# Side-chain replacements in a minibinder against a bacterial thioesterase

Target thioesterase: MREGTSFECHFEVRWADLDGNRHVRNTAFSEYATHTRFRLLAAHGFDQTRLGEMRFGPVMMREEIRYRREVLFGDALIVNVRCAGLSPDTSHWRVHQDVLRSDGREAVVLSIQGGWIDLDTRKLVTPPAELAAVLQSLPRTRDYEELPSLMRRTA

Starting 85-residue minibinder: DEVEVEVERDDNGRVVRRTRRVIVRFLGQNRRIIVTQIWRNGRLVRLIIDFYNLDLDDDDPSGRSMPTGHPDFLDLLRRVVPDRP

A model of the two together, with the target as the first chain:
Amino acid sequence: MREGTSFECHFEVRWADLDGNRHVRNTAFSEYATHTRFRLLAAHGFDQTRLGEMRFGPVMMREEIRYRREVLFGDALIVNVRCAGLSPDTSHWRVHQDVLRSDGREAVVLSIQGGWIDLDTRKLVTPPAELAAVLQSLPRTRDYEELPSLMRRTA
Amino acid sequence: DEVEVEVERDDNGRVVRRTRRVIVRFLGQNRRIIVTQIWRNGRLVRLIIDFYNLDLDDDDPSGRSMPTGHPDFLDLLRRVVPDRP
Repeated sequence: MREGTSFECHFEVRWADLDGNRHVRNTAFSEYATHTRFRLLAAHGFDQTRLGEMRFGPVMMREEIRYRREVLFGDALIVNVRCAGLSPDTSHWRVHQDVLRSDGREAVVLSIQGGWIDLDTRKLVTPPAELAAVLQSLPRTRDYEELPSLMRRTA
Repeated sequence: DEVEVEVERDDNGRVVRRTRRVIVRFLGQNRRIIVTQIWRNGRLVRLIIDFYNLDLDDDDPSGRSMPTGHPDFLDLLRRVVPDRP
């Protein structure tokens, strides 16, 4: 079975991440997940400087977060990225990300769906072939599904 | 911001689920972000963020997106999702 190349980021909970109840705030997990996705792109040569020079970037359409366990200061987190869906032209993507505590248990599970945008026209576009390959190389979820293209059909 | 709250109660009248939906508009843009929060026992259990543009219909998905990592989105999310209900 070729699952693809795994990708993870490791985080140490910072004091600034805490809410008034001494747990990691609800919104911090979206930030960890977003950071991890940008780190994935950068690891394949698409850092934010290069994306800006290309006038190209990812966009979100929907984000869903399910909270399972609280995280305290002093804990360490692992955040992964798995592919839950792609369109054939890779204009449309869905990823799942798990946020795992040091005890191996899930704190949070995220599902993010989106596409790619030309930063000048603000229109959805297909990604470069090299980026498409990155997405295609990710481990896939068991519920992976082919998505419809976001590119409008021309008549 | 527009805020809608729905409350579900058990047979004893106790709150068992609170759904809080915040609809945010950006000035100068006709875009809405809908942040749906499902709370149980004082804890957030589910958060859903949807993006759409009021000037576009559902046939144009470019209007239903936000650039990933936009700092205004991160600040907005921190503002509208509280630590407790």

The site centred on the target strand from Pro58 to Tyr67, against which binder strands 4 and 5 formed backbone hydrogen bonds. The binder's helix and final loop lay near target Asn26, Thr27 and Glu31, and another loop reached target Leu124. All structures and binding outcomes were predictions, with no measured affinities behind them.

Each round altered the working design, the best binder up to that point.

## Round 1: Ile48 to Val

Replacing Ile48 with Val in strand 4 left predicted stability essentially unchanged. Both branched side chains packed against target Glu64, so the extra carbon appeared dispensable. Ile48 stayed.

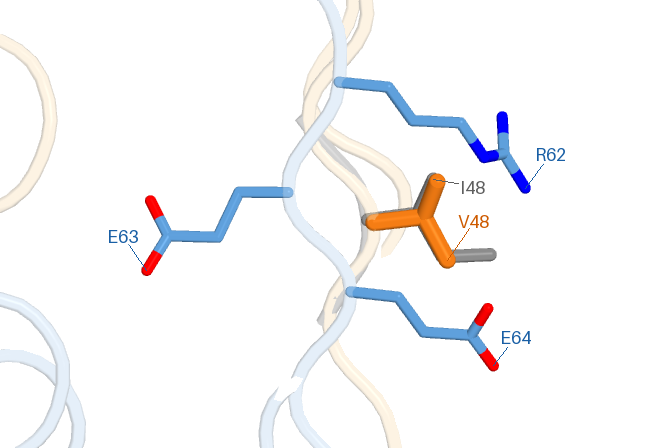
Ile48 to Val beside target Arg62, Glu63 and Glu64, with the old side chain gray, the new one orange and target residues blue. In every panel, a dashed line is a polar contact in that particular model; the text counts only contacts that most of the models share.

## Round 2: Phe51 to Tyr, Met66 to Phe, Thr68 to Ile

Together, these replacements made binding neither more nor less likely, by the model, and were not kept. In strand 4, Tyr51 preserved the packing on target Met60 and Met61. In strand 5, Phe66 lost a backbone hydrogen bond to target Met60. Loop residue Ile68 added packing on target Thr34 and Met60 but lost hydrogen bonds to Pro58. Gains and losses may have cancelled.

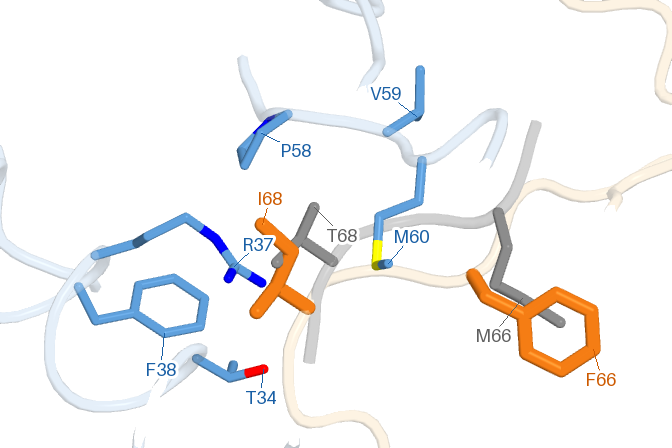
Thr68 to Ile and Met66 to Phe near target Thr34, Phe38, Pro58 and Met60.

## Round 3: Ser62 to Glu

Changing loop residue Ser62 to Glu had no appreciable effect on predicted stability. Glutamate kept the contact with target Leu124 and added a salt bridge to Lys123, but exposed charge pairs often gain little over contact with water. Ser62 remained.

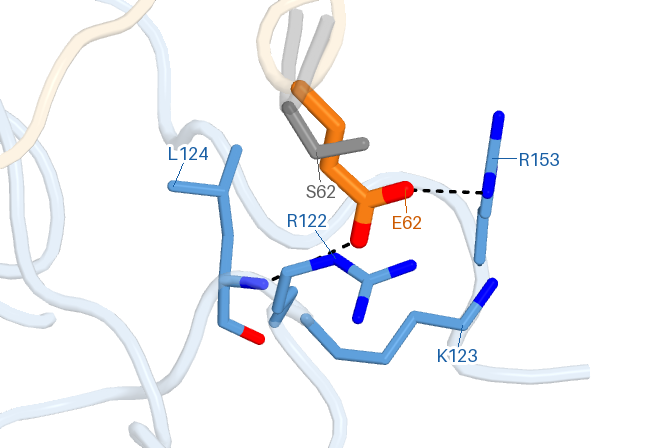
Ser62 to Glu near target Lys123 and Leu124.

## Round 4: Pro61 to Phe

With Phe replacing loop residue Pro61, the model rated binding about equally likely. Proline had packed on target Leu124 and Leu150, and the ring packed on Met61 and Leu150, apparently an even hydrophobic trade. Proline was retained.

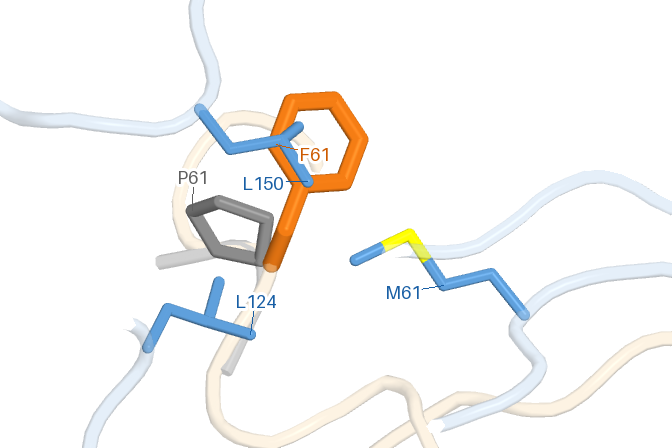
Pro61 to Phe among target Met61, Leu124 and Leu150.

## Round 5: Ile48 to Val, Ser65 to Ala, Thr68 to Val

This combination was predicted to stabilize the complex and became the working design. Val48 still packed on target Glu64, while Ala65 in strand 5 kept target Val59 but lost Met61. Val68, shaped like threonine but nonpolar, retained target Phe38 and Pro58 and added Val59 and Met60. That plausibly suited this hydrophobic patch, although neither Val68 nor Ala65 was tested alone.

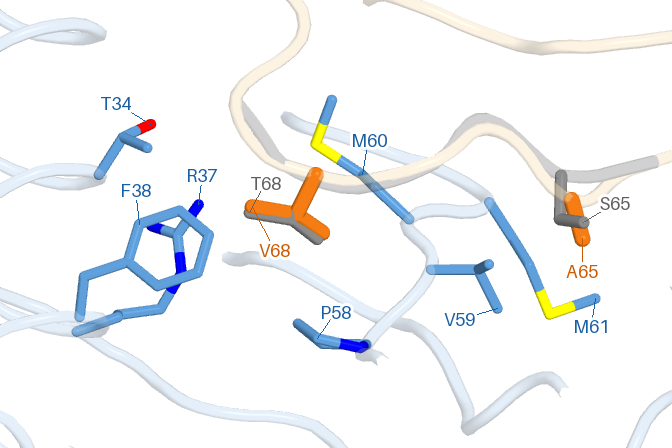
Thr68 to Val and Ser65 to Ala near target Phe38, Pro58, Val59, Met60 and Met61.

## Round 6: Pro82 to Leu

Leu in place of Pro82, in the final loop, made the design more likely to bind, by the model, and was carried forward. Leucine lost the backbone hydrogen bond to target Asn26, and binder Leu77 lost target Thr27. However, binder Asp83 gained packing on target Arg25 and a hydrogen bond to the Asn26 backbone. Removing proline's constraint may have let the loop settle better.

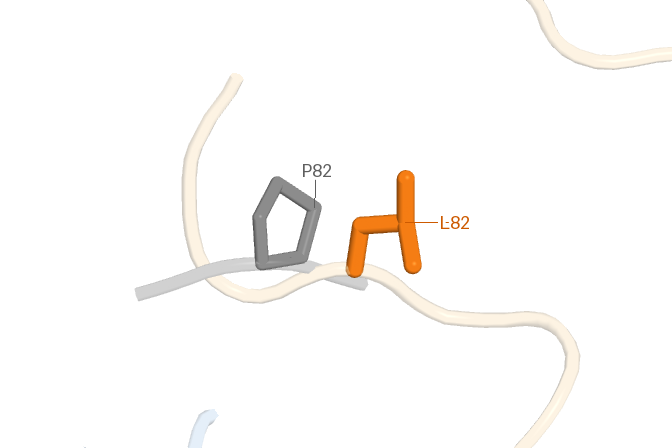
Pro82 to Leu, with no target residue close enough to draw.

## Round 7: Asp50 to Val

The replacement of Asp50 with Val in strand 4 was predicted to destabilize the complex and was discarded. Valine still packed on target Arg62 but could not form aspartate's salt bridge, a likely cause. Binder Arg64 also lost its hold on target Met61.

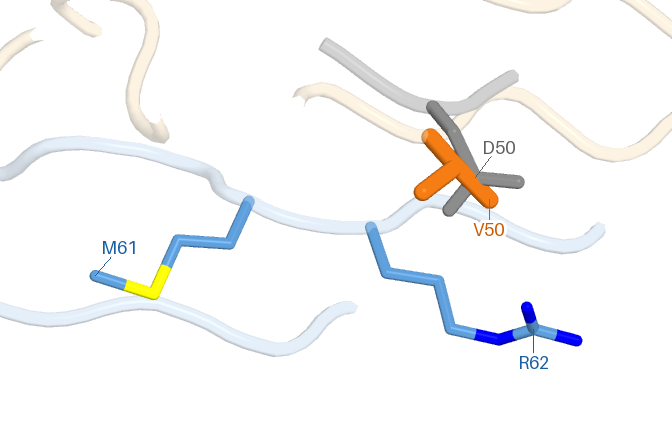
Asp50 to Val beside target Met61 and Arg62.

## Round 8: Phe73 to Ser

Changing helix residue Phe73 to Ser made binding less likely, by the model, so Phe73 stayed. The ring had packed on target Met60, whereas small, polar serine made no steady contact, probably leaving that methionine less covered.

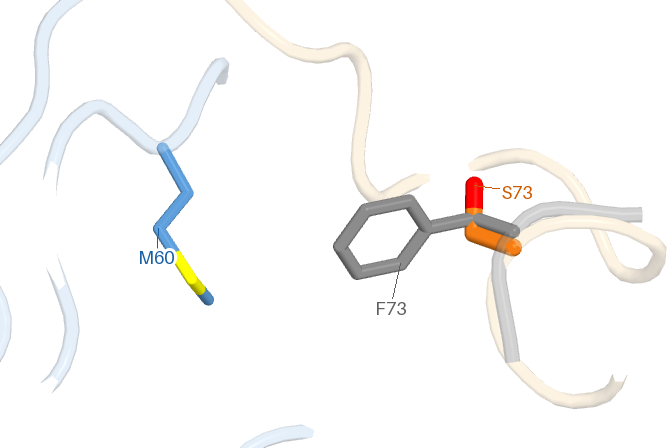
Phe73 to Ser near target Met60.

## Round 9: Leu27 to Ile, Leu47 to Val, Phe73 to Met

These replacements were predicted to destabilize the complex greatly and were dropped. Loop residue Ile27 lost a backbone hydrogen bond to target Arg122. In strand 4, the shorter Val47 kept its backbone pairing and its packing on target Tyr67 but stopped packing on Ile65. Met73 only grazed target Met60. Any of these losses could have contributed.

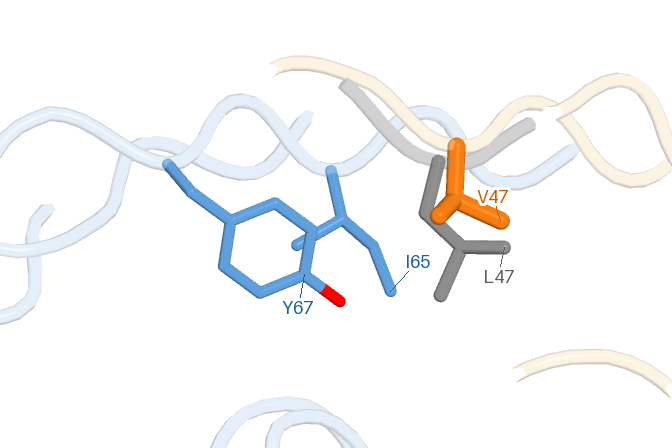
Leu47 to Val beside target Ile65 and Tyr67.

## Round 10: Arg64 to Val, Pro67 to Val, Asp83 to Lys

By the model, this set was far less likely to bind, and it was rejected. Loop residue Val64 lost arginine's packing and hydrogen bond to target Met61, and Lys83 lost all of aspartate's contacts, including hydrogen bonds to target Asn26. Val67 in strand 5 packed more closely on target Val59, apparently too little to compensate.

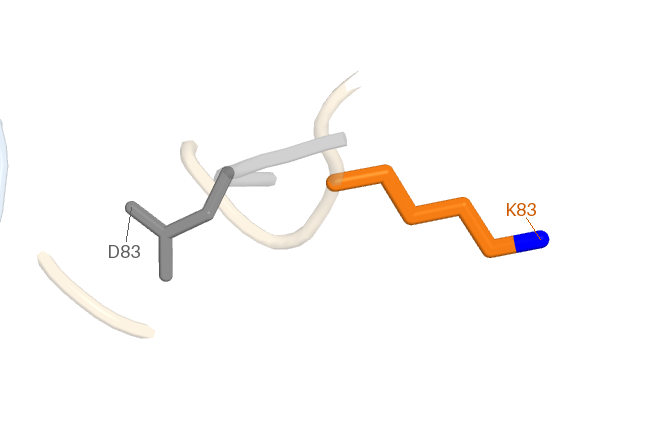
Asp83 to Lys, with the old binder laid onto the new pose and no target residue close enough to draw.

## Round 11: Arg46 to Asp, Val48 to Glu, Asp83 to Phe

Predicted stability fell with these three replacements, and none was kept. On strand 4, Asp46 exchanged a salt bridge with target Glu64 for one with Arg66, relieving like-charge contacts. Glu48 paired with target Arg62 but sat near the similarly charged Glu64. Phe83 packed on target Asn26 without hydrogen bonding. The new repulsion and lost bonds may have outweighed the gains.

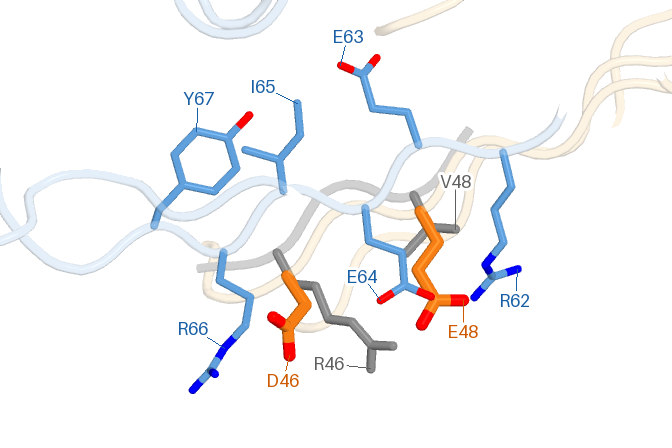
Arg46 to Asp and Val48 to Glu facing target Arg62, Glu64 and Arg66.

## Round 12: Phe51 to Met, Arg64 to Gln, Arg78 to Ser

The model made this variant much less likely to bind, so the working design stood. Met51 lost the ring's packing on target Met60 and Met61, along with the backbone pairing. Gln64 packed on target Met61 without arginine's hydrogen bond, and Ser78 in the helix lost the salt bridge to target Glu31. Their separate costs were not resolved.

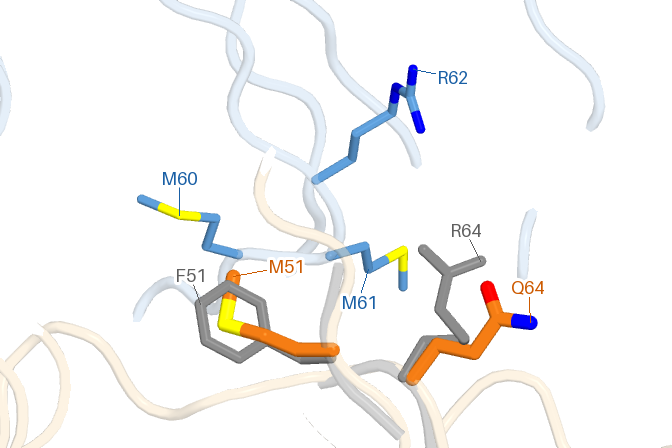
Phe51 to Met and Arg64 to Gln near target Met60, Met61 and Arg62.

## Round 13: Leu77 to Tyr

Tyr in place of helix residue Leu77 left predicted stability about level and was not adopted. Leucine had only brushed target Thr27, Ser30 and Glu63, whereas tyrosine packed on all three and hydrogen bonded to Glu63. The contacts did not explain why this brought no benefit.

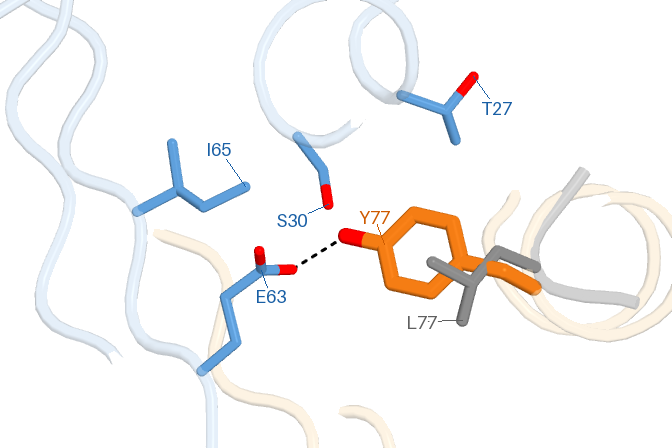
Leu77 to Tyr among target Thr27, Ser30 and Glu63.

## Round 14: Pro61 to Phe

On the updated working design, Pro61 to Phe was predicted to destabilize the complex and was set aside. The ring traded target Leu124 for Leu150 without the Met61 packing seen in round 4, which may explain the different outcome.

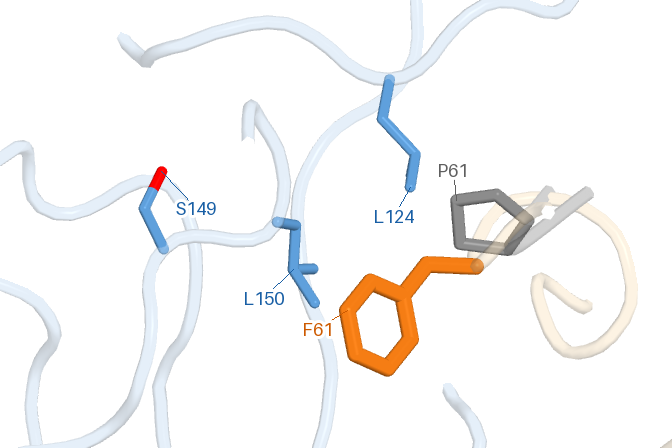
Pro61 to Phe near target Leu124, Ser149 and Leu150.

## Round 15: Gln29 to Glu, Val48 to Lys, Phe51 to Val

This trio was less likely to bind, by the model, and was not retained. Glu29 in strand 3 lost a faint contact with target Arg122, and Lys48 packed on target Glu64 without forming a salt bridge. Val51 kept target Met61 but no longer reached Met60, while binder Arg64 lost its hydrogen bond to target Met61. Thinner coverage of the methionines possibly contributed.

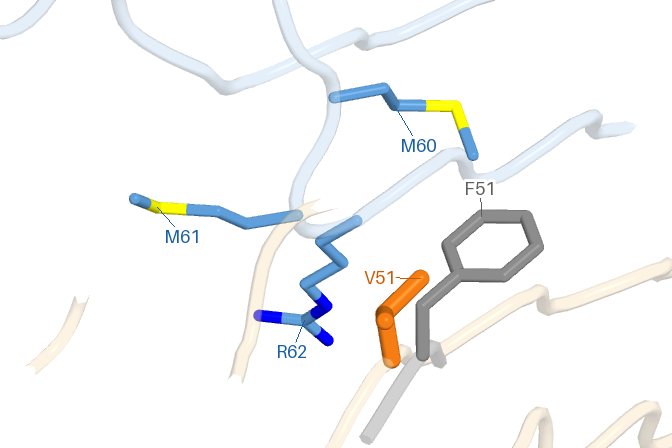
Phe51 to Val beside target Met60, Met61 and Arg62.

## Round 16: Arg64 to Phe, Leu77 to Asp, Leu82 to Glu

A large destabilization was predicted for these replacements, which were discarded. Phe64 lost arginine's contacts with target Met61, and neither Asp77 nor Glu82 made steady contact. Binder Asp83 also lost most of its interactions, perhaps because the new negative charges disturbed that region.

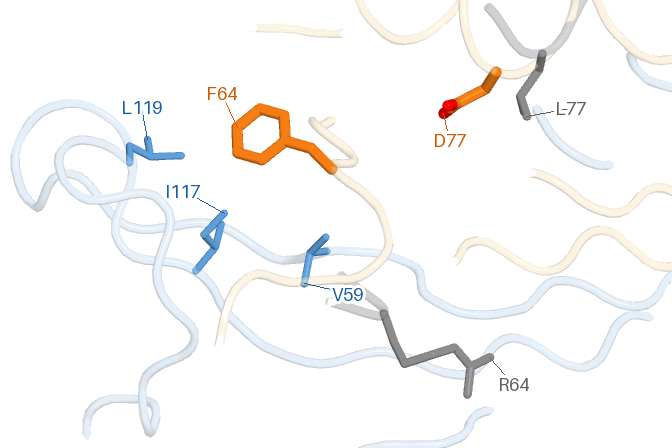
Arg64 to Phe and Leu77 to Asp with target Val59, Ile117 and Leu119, the old binder laid onto the new pose.

## The final design and what the target favored

The best design came from round 6 and carried Ile48 to Val, Ser65 to Ala, Thr68 to Val and Pro82 to Leu. By the model, it was far more likely to bind than the starting design, and its interface was confidently predicted.

Final sequence: DEVEVEVERDDNGRVVRRTRRVIVRFLGQNRRIIVTQIWRNGRLVRLVIDFYNLDLDDDDPSGRAMPVGHPDFLDLLRRVVLDRP

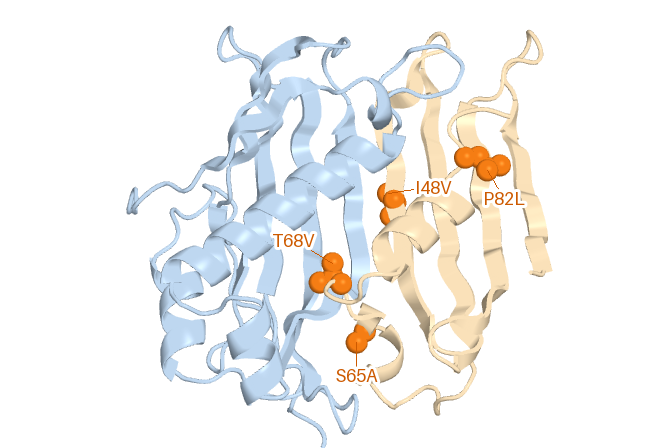
The final complex, with the target pale blue, the binder pale orange and side chains that differ from the start as orange spheres.

The predictions favored backbone pairing along target Met60 to Tyr67, supported by hydrophobic side chains. These were aromatic rings at binder positions 51 and 73 against target Met60, binder Leu47 against target Ile65 and Tyr67, and binder Val68 on the patch formed by target Phe38 and Pro58 to Met60. They also favored an acid at binder position 50 facing target Arg62, and leucine over proline at binder position 82.

Binder Arg64, Arg78 and Asp83, bonded to target Met61, Glu31 and Asn26 respectively, appeared worth preserving. The evidence for them, as for binder Phe51, Leu47 and Val68, came only from combined replacements. Overall, the predictions argued against shrinking the hydrophobic side chains around target Met60 or removing established polar bonds, and extra contacts at binder positions 62 and 77 offered no computed advantage.